A glutamate flanked by an asparagine and a proline marks one strand of the binding site on this target, a DUF2190 family protein from Moraxellaceae. Other strands and loops add a mix of charged, polar and hydrophobic side chains. The binder is a nanobody.

Target sequence, possibly one domain of the protein: MANTTKSAIVAVTMLAMSELIGNRFVSAKGKQATADDPIFGIVPVDAKQGESVAVEILGVGIVESGGAIERGDKVGSDAQGCAVKSETGQFIALSSASGANEPVKVLLR

Starting binder: QVQLVESGGGLVQPGRSLRLSCAASGYINKNSKMAWYRQAPGKQRELVASIFGSEYINYADSVKGRFTISRDNGKNTVYLQMNSLKPEDTAVYYCNVNSKDYWGQGTQVTVSS

Co-folded model of the target and the binder:
């Protein structure tokens, strides 16, 4: 498989409803995503509550892993907004992580 | 188990440059996220620049084009080259690893005539 770089095609501005940590998932409510949240997108940089932040919603984004992930895995959010392998995950991993705290390329549809 | 030590701060005139270094002791995954944050008096700590792995770099809007983050995994060190310094860059600069997990004690940067 060819090595891909980050290539977000669409980002939208969202009001941060909580502190957001960059390279993690954000929910449609504007808060850092948790395991049960529908994921709105990826925030590429930190945001404070009340700030406007660009959220990547389509394309290839970079998410911090919460555990081991293989290319091709379905991924969703863990409790801290990090990408984890999930059989019901919204997105597909385009790269691997050997454990937590690593970058994973994620296809946002 | 990871200790971070910043260096390179000081007092400089506006328009000058400084280079901050952060040496880590202990193991740092070369794919991890390393970052510089800053905190000015009376302000909340804010992200300045981050480098995630070797190629995923982000900057705060206020420093884009003036600051450059880089890392040397062989020396377990992250750098912040700060050019065209302004008085509003005055702050304590903190090194951070794995988002919010590990912090250094900070190094003071003062930009003043």
């Amino acid at each position: 498989m060819a090595n891909t770089t980050k290539s977000a095609i669409v980002a939208v501005t969202m009001l941060a409803m909580s502190e957001l940590i960059g390279n993690r998932f954000v929910s449609a409510k504007g808060k850092q995503a948790t395991a049960d949240d529908p994921i709105f997108g990826i925030v590429p940089v930190d945001a404070k509550q009340g700030e406007s932040v660009a959220v990547e919603i389509l394309g290839v984004g970079i998410v911090e892993s919460g555990g081991a992930i293989e290319r091709g895995d379905k991924v969703g959010s863990d409790a801290q907004g990090c990408a984890v392998k999930s059989e019901t995950g919204q997105f597909i991993a385009l790269s691997s992580a050997s454990g937590a705290n690593e970058p994973v390329k994620v296809l946002l549809r | 188990q990871v200790q971070l030590v910043e260096s390179g701060g000081g007092l400089v005139q506006p328009g000058r440059s400084l280079r901050l270094s952060c040496a880590a002791s202990g193991y740092i995954n070369k794919n991890s996220k390393m970052a510089w944050y800053r905190q000015a008096p009376g302000k909340q700590r804010e992200l300045v620049a981050s480098i995630f792995g070797s190629e995923y770099i982000n900057y705060a809007d206020s420093v884009k084009g003036r600051f450059t983050i880089s890392r040397d995994n062989g020396k377990n060190t992250v750098y912040l080259q700060m050019n065209s310094l302004k008085p509003e860059d005055t702050a304590v600069y903190y090194c951070n690893v794995n988002s919010k997990d590990y912090w250094g004690q900070g190094t003071q940067v003062t930009v003043s005539s």

Residues are numbered sequentially along each chain, not by an antibody scheme. All structures and shifts in binding here are computed, and none is measured. Each trial alters the parent, the best design so far.

## Trial 1: position 31

What does N31K do in the binder's CDR1? Predicted affinity is higher, and this becomes the parent. Like the asparagine, the lysine rests against the target's glutamate E102. No salt bridge appears, but a positive charge near that acid may help, even as binder F52 and Y56 lose touch with target N101 and K6, respectively.

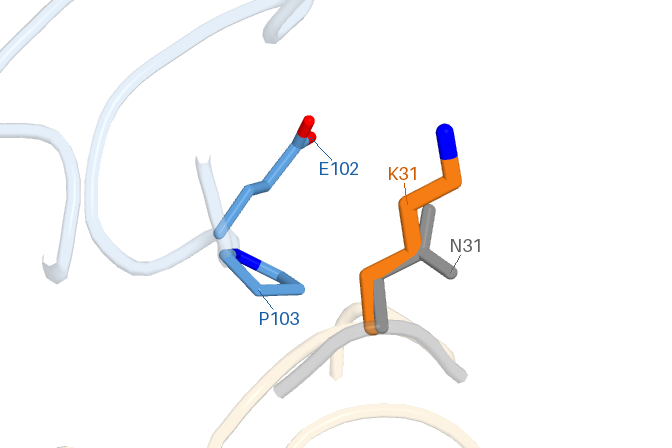
N31K beside target E102 and P103, with the old side chain gray, the new one orange and target residues blue. Each close-up shows one of several predicted models, with close polar atoms joined by dashes; the text counts only contacts that most of the models share.

## Trial 2: position 52

How does F52W fare in CDR2? The model finds it much less likely to bind. The phenylalanine nestles among target N23, I62, E64, E102 and P103. Tryptophan keeps these neighbours and adds V63, while binder N58 loses target V45. The contacts hardly explain so large a drop, though the bigger ring may fit awkwardly.

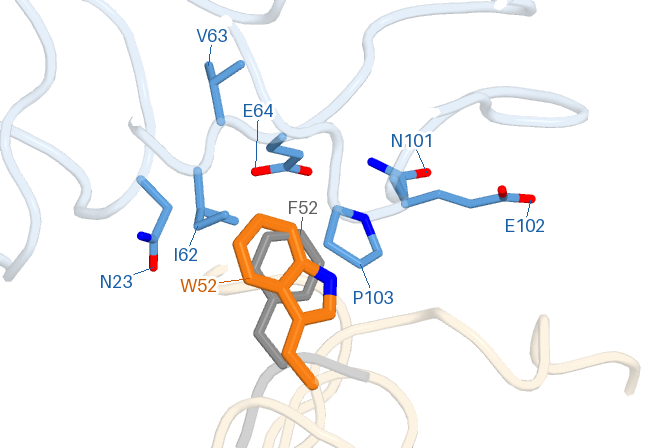
F52W among target N23, I62, V63, E64 and N101 to P103.

## Trial 3: positions 52 and 99

What follows from F52S/S99I, in CDR2 and CDR3? Predicted affinity is far lower. The pair removes both the ring and the serine hydroxyl that hydrogen-bonds to target E64. No reliable pose emerges, and the two effects cannot be separated.

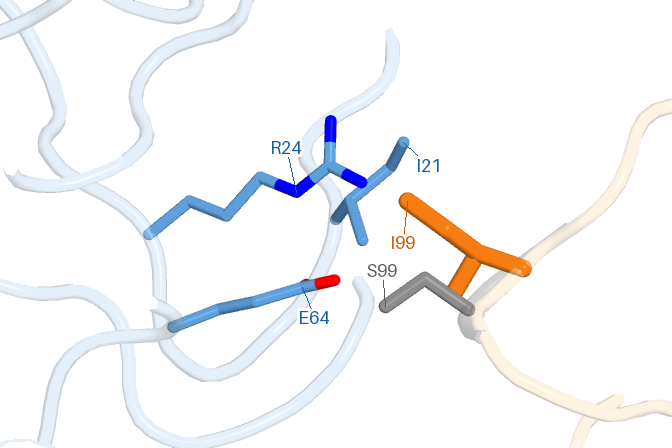
S99I laid onto the parent's pose, near target I21, R24 and E64.

## Trial 4: position 99

And S99G on its own? It is predicted to be damaging. Glycine gives up the hydrogen bond to target E64 and makes no lasting contact, which suggests the hydroxyl matters. Binder N29 also stops pressing against target E102.

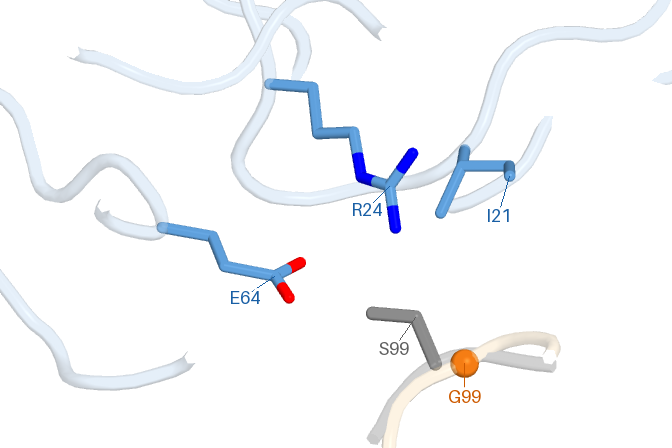
S99G near target I21, R24 and E64.

## Trial 5: positions 58 and 99

What about N58D/S99T, in CDR2 and CDR3? Predicted affinity is lower. Threonine has a hydroxyl, yet it leans on target I21 instead of bonding to E64. The aspartate only grazes target V45, where asparagine sat snugly. Either change could be responsible.

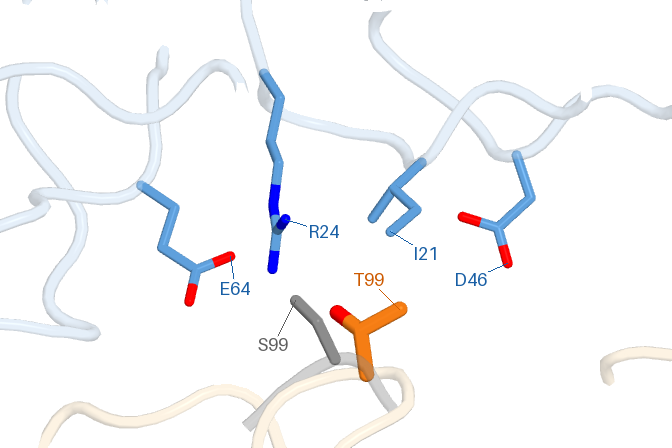
S99T near target I21, R24, D46 and E64.

## Trial 6: position 52

What happens with F52V? The variant is much less likely to bind, by the model, and has no dependable pose. Valine is hydrophobic but probably too short to span the target surface from N23 to P103. With tryptophan also faring poorly, the site seems particular about size and shape.

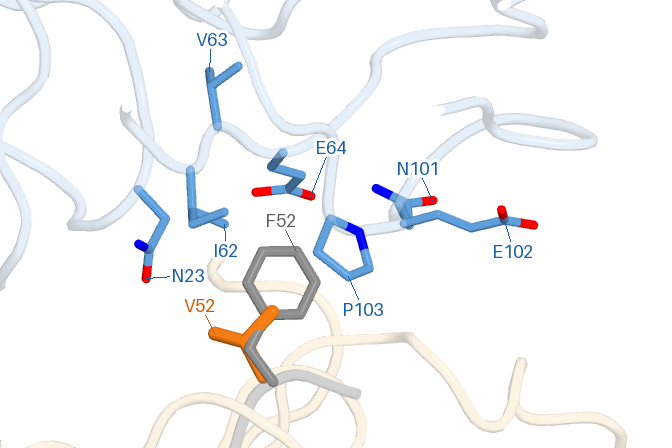
F52V among target N23, I62, V63, E64 and N101 to P103.

## Trial 7: positions 29 and 54

How does N29S/S54E, in CDR1 and CDR2, compare? The pair is predicted to be advantageous and is carried forward. Serine drops the asparagine's hydrogen bond and packing with target E102, and position 54 has no stable contact before or after. Binder F52 regains target N101, but the contacts offer no clear explanation.

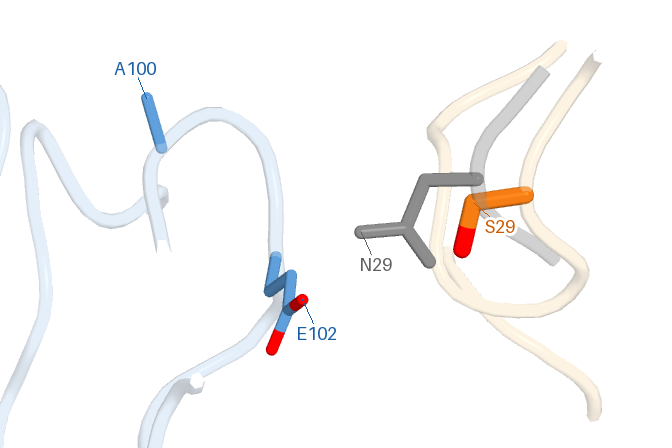
N29S near target A100 and E102.

## Trial 8: positions 31 and 33

Where does K31P/K33G leave CDR1? Predicted affinity falls steeply, with no convincing pose. In the parent, K31 lies against target E102, while K33 hydrogen-bonds to target N23 and the backbone of G22. Both lysines go at once, and proline and glycine may also reshape the loop.

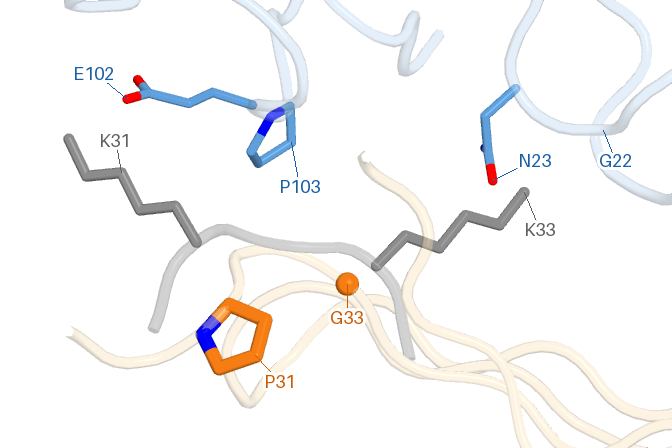
K31P/K33G laid onto the parent's pose, near target G22, N23, E102 and P103.

## Trial 9: positions 57 and 58

What does I57P/N58R bring to CDR2? The model rates it more likely to bind, so it becomes the parent. Position 57 has no steady target contact either way. Arginine lies against target P44, replacing the asparagine's hydrogen bond to that residue's backbone and its contact with V45.

Elsewhere, binder S29 gains a hydrogen bond to target E102, binder R45 makes a backbone hydrogen bond to target K48, and binder Y56 reaches target K105, though binder F52 loses target N101. Proline may stiffen the loop helpfully, but neither change can be credited alone.

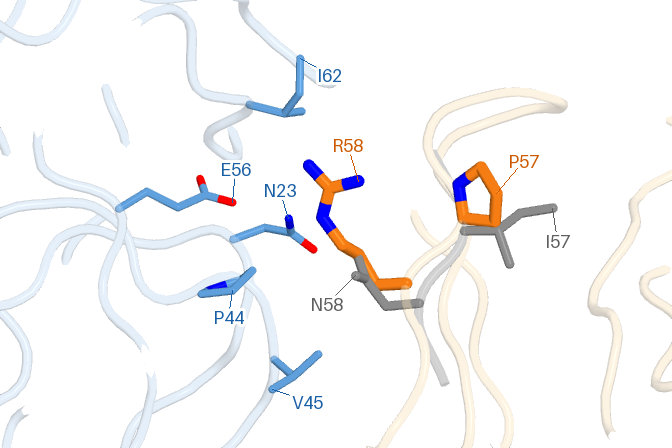
I57P/N58R near target N23, P44, V45, E56 and I62.

## Trial 10: position 99

How does S99R do in CDR3? Predicted affinity is lower. Arginine trades the hydrogen bond to target E64 for salt bridges with E19 and D46 and contact with I21. Binder K31 also forms a salt bridge with target E102, but binder S29, Y37 and F52 lose contacts with target E102, D46 and I62, respectively. The new charge pairs apparently do not repay these losses.

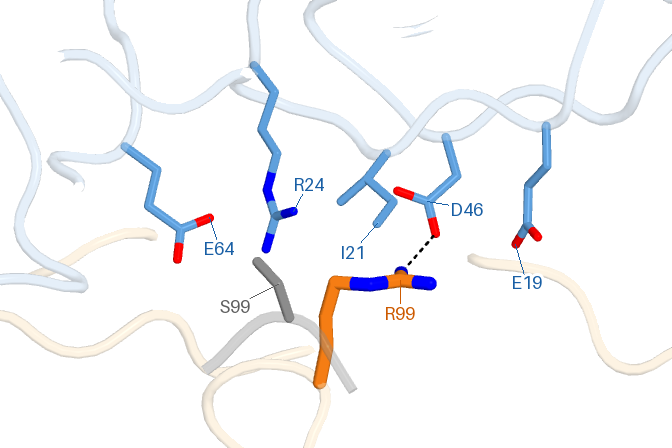
S99R among target E19, I21, R24, D46 and E64.

## Trial 11: position 31

What difference does K31R make? It is predicted to be tolerated, with about the same affinity, and the parent stays. Arginine keeps the lysine's packing against target E102 and P103, adding a salt bridge to E102 and hydrogen bonds to the backbones of S96 and P103. Binder K33 loses its bond to target N23, which may offset those gains.

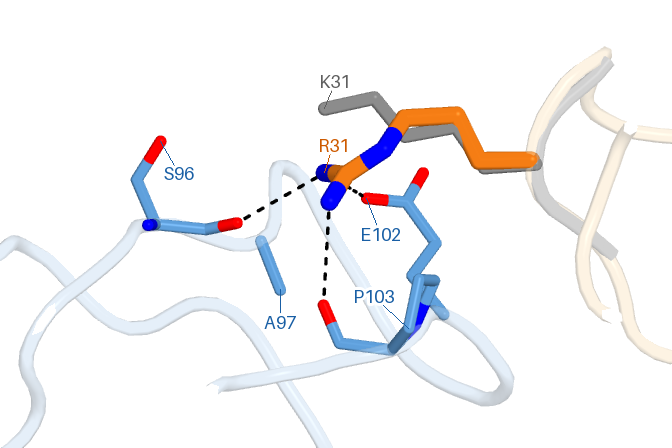
K31R near target S96, A97, E102 and P103.

## Trial 12: positions 31 and 52

What comes of K31I/F52D? The pair is predicted to be severely damaging and yields no trustworthy pose. It removes the positive charge beside target E102 and swaps the ring for an acid near target E64 and E102. Repulsion and lost packing are both plausible causes.

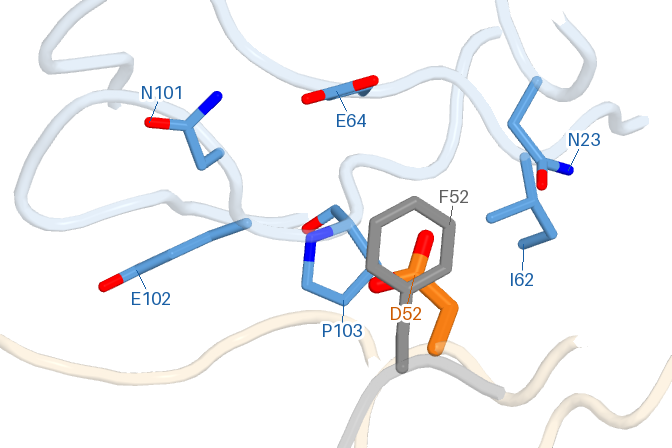
F52D laid onto the parent's pose, among target N23, I62, E64 and N101 to P103.

## Trial 13: position 50

How does S50Q play out in CDR2? Predicted affinity is far lower. Serine only brushes target N23, whereas glutamine hydrogen-bonds to it, and binder K33 loses its own bond there. Binder S29 and Y56 also let go of target E102 and K105. Despite gains, including a salt bridge from binder R58 to target E56, the longer side chain seems to disrupt the fit.

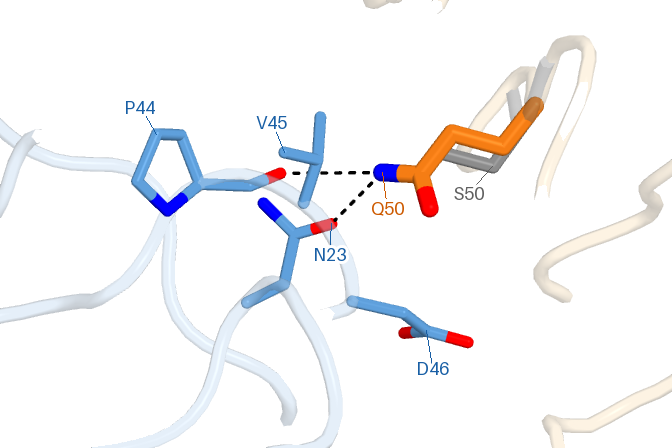
S50Q near target N23, P44, V45 and D46.

## Trial 14: position 56

What is the effect of Y56V in CDR2? By the model, binding is much less likely. Tyrosine covers target I62, P103 and K105, while valine holds none of them, probably for lack of reach. Binder E55 now touches target I62, but framework residue L47 loses target V45 and D46.

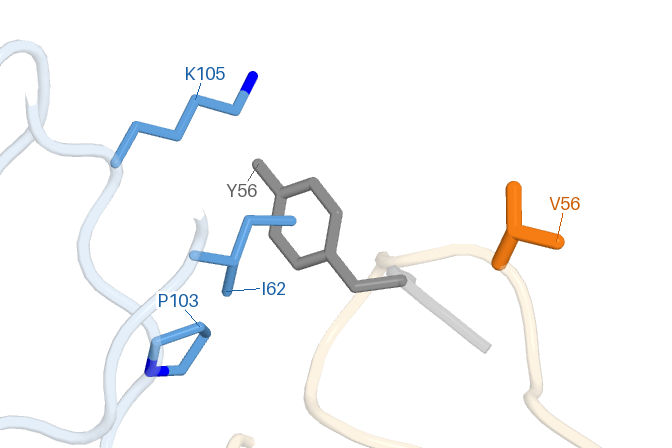
Y56V beside target I62, P103 and K105.

## Trial 15: positions 29 and 99

How does the binder take S29D/S99E? Predicted affinity drops sharply, and no pose is credible. The parent's S29 and S99 hydrogen-bond to target E102 and E64, respectively. Acids in their place would be expected to repel those glutamates, though each one's share is unknown.

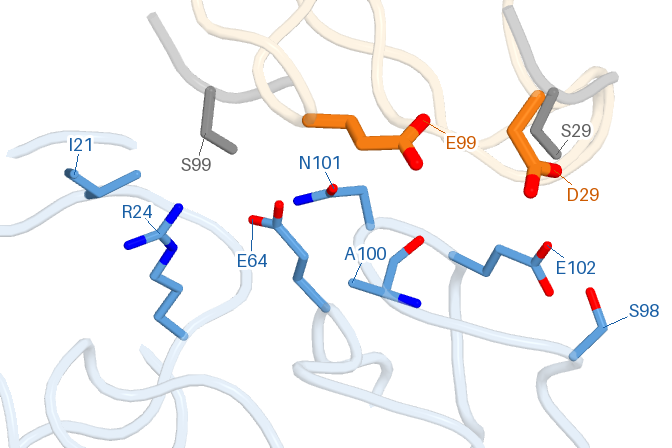
S29D/S99E laid onto the parent's pose, near target I21, R24, E64, S98 and A100 to E102.

## Trial 16: positions 31 and 98

What does K31M/N98T do in CDR1 and CDR3? It is predicted to be highly damaging, and the pose is uncertain. Methionine is long like lysine but offers target E102 no charge, and threonine replaces an asparagine that rests on target N101. Either could account for the drop.

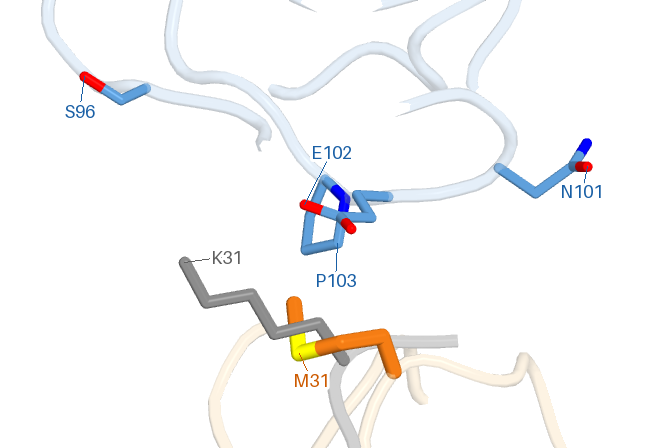
K31M near target S96 and N101 to P103.

## What the target wants

The best design carries N29S/N31K/S54E/I57P/N58R. Its interface is modelled with confidence, and its predicted affinity is far higher than the start's.

Final binder: QVQLVESGGGLVQPGRSLRLSCAASGYISKKSKMAWYRQAPGKQRELVASIFGEEYPRYADSVKGRFTISRDNGKNTVYLQMNSLKPEDTAVYYCNVNSKDYWGQGTQVTVSS

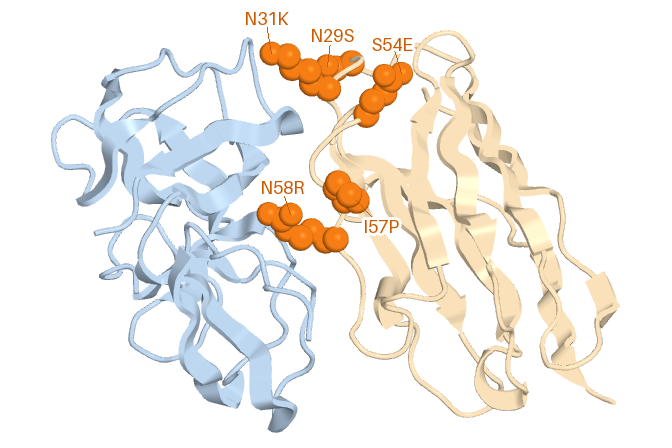
The final complex, with the target pale blue, the binder pale orange and side chains that differ from the start as orange spheres.

The predictions favor two aromatic residues in the binder's CDR2: phenylalanine at 52, against target N23, I62, E64, E102 and P103, and tyrosine at 56, over target I62, P103 and K105. They also favor lysine or arginine at 31 beside target E102, serine at 99 bonding to target E64, and a small residue at 50, which may leave binder K33 free to engage target N23. The pairs S29/E54 and P57/R58 are supported only as pairs. The binder's Y37 and L47 meet target D46 and its K100 pairs with target E19, but these go untested.

The predictions argue against resizing the ring at 52, shrinking 56, enlarging 50 or replacing serine 99. From paired changes, they also caution against acids facing the target's glutamates and against stripping CDR1 of its lysines. Extra contacts alone are a poor guide, since several variants gain them with no rise in predicted affinity.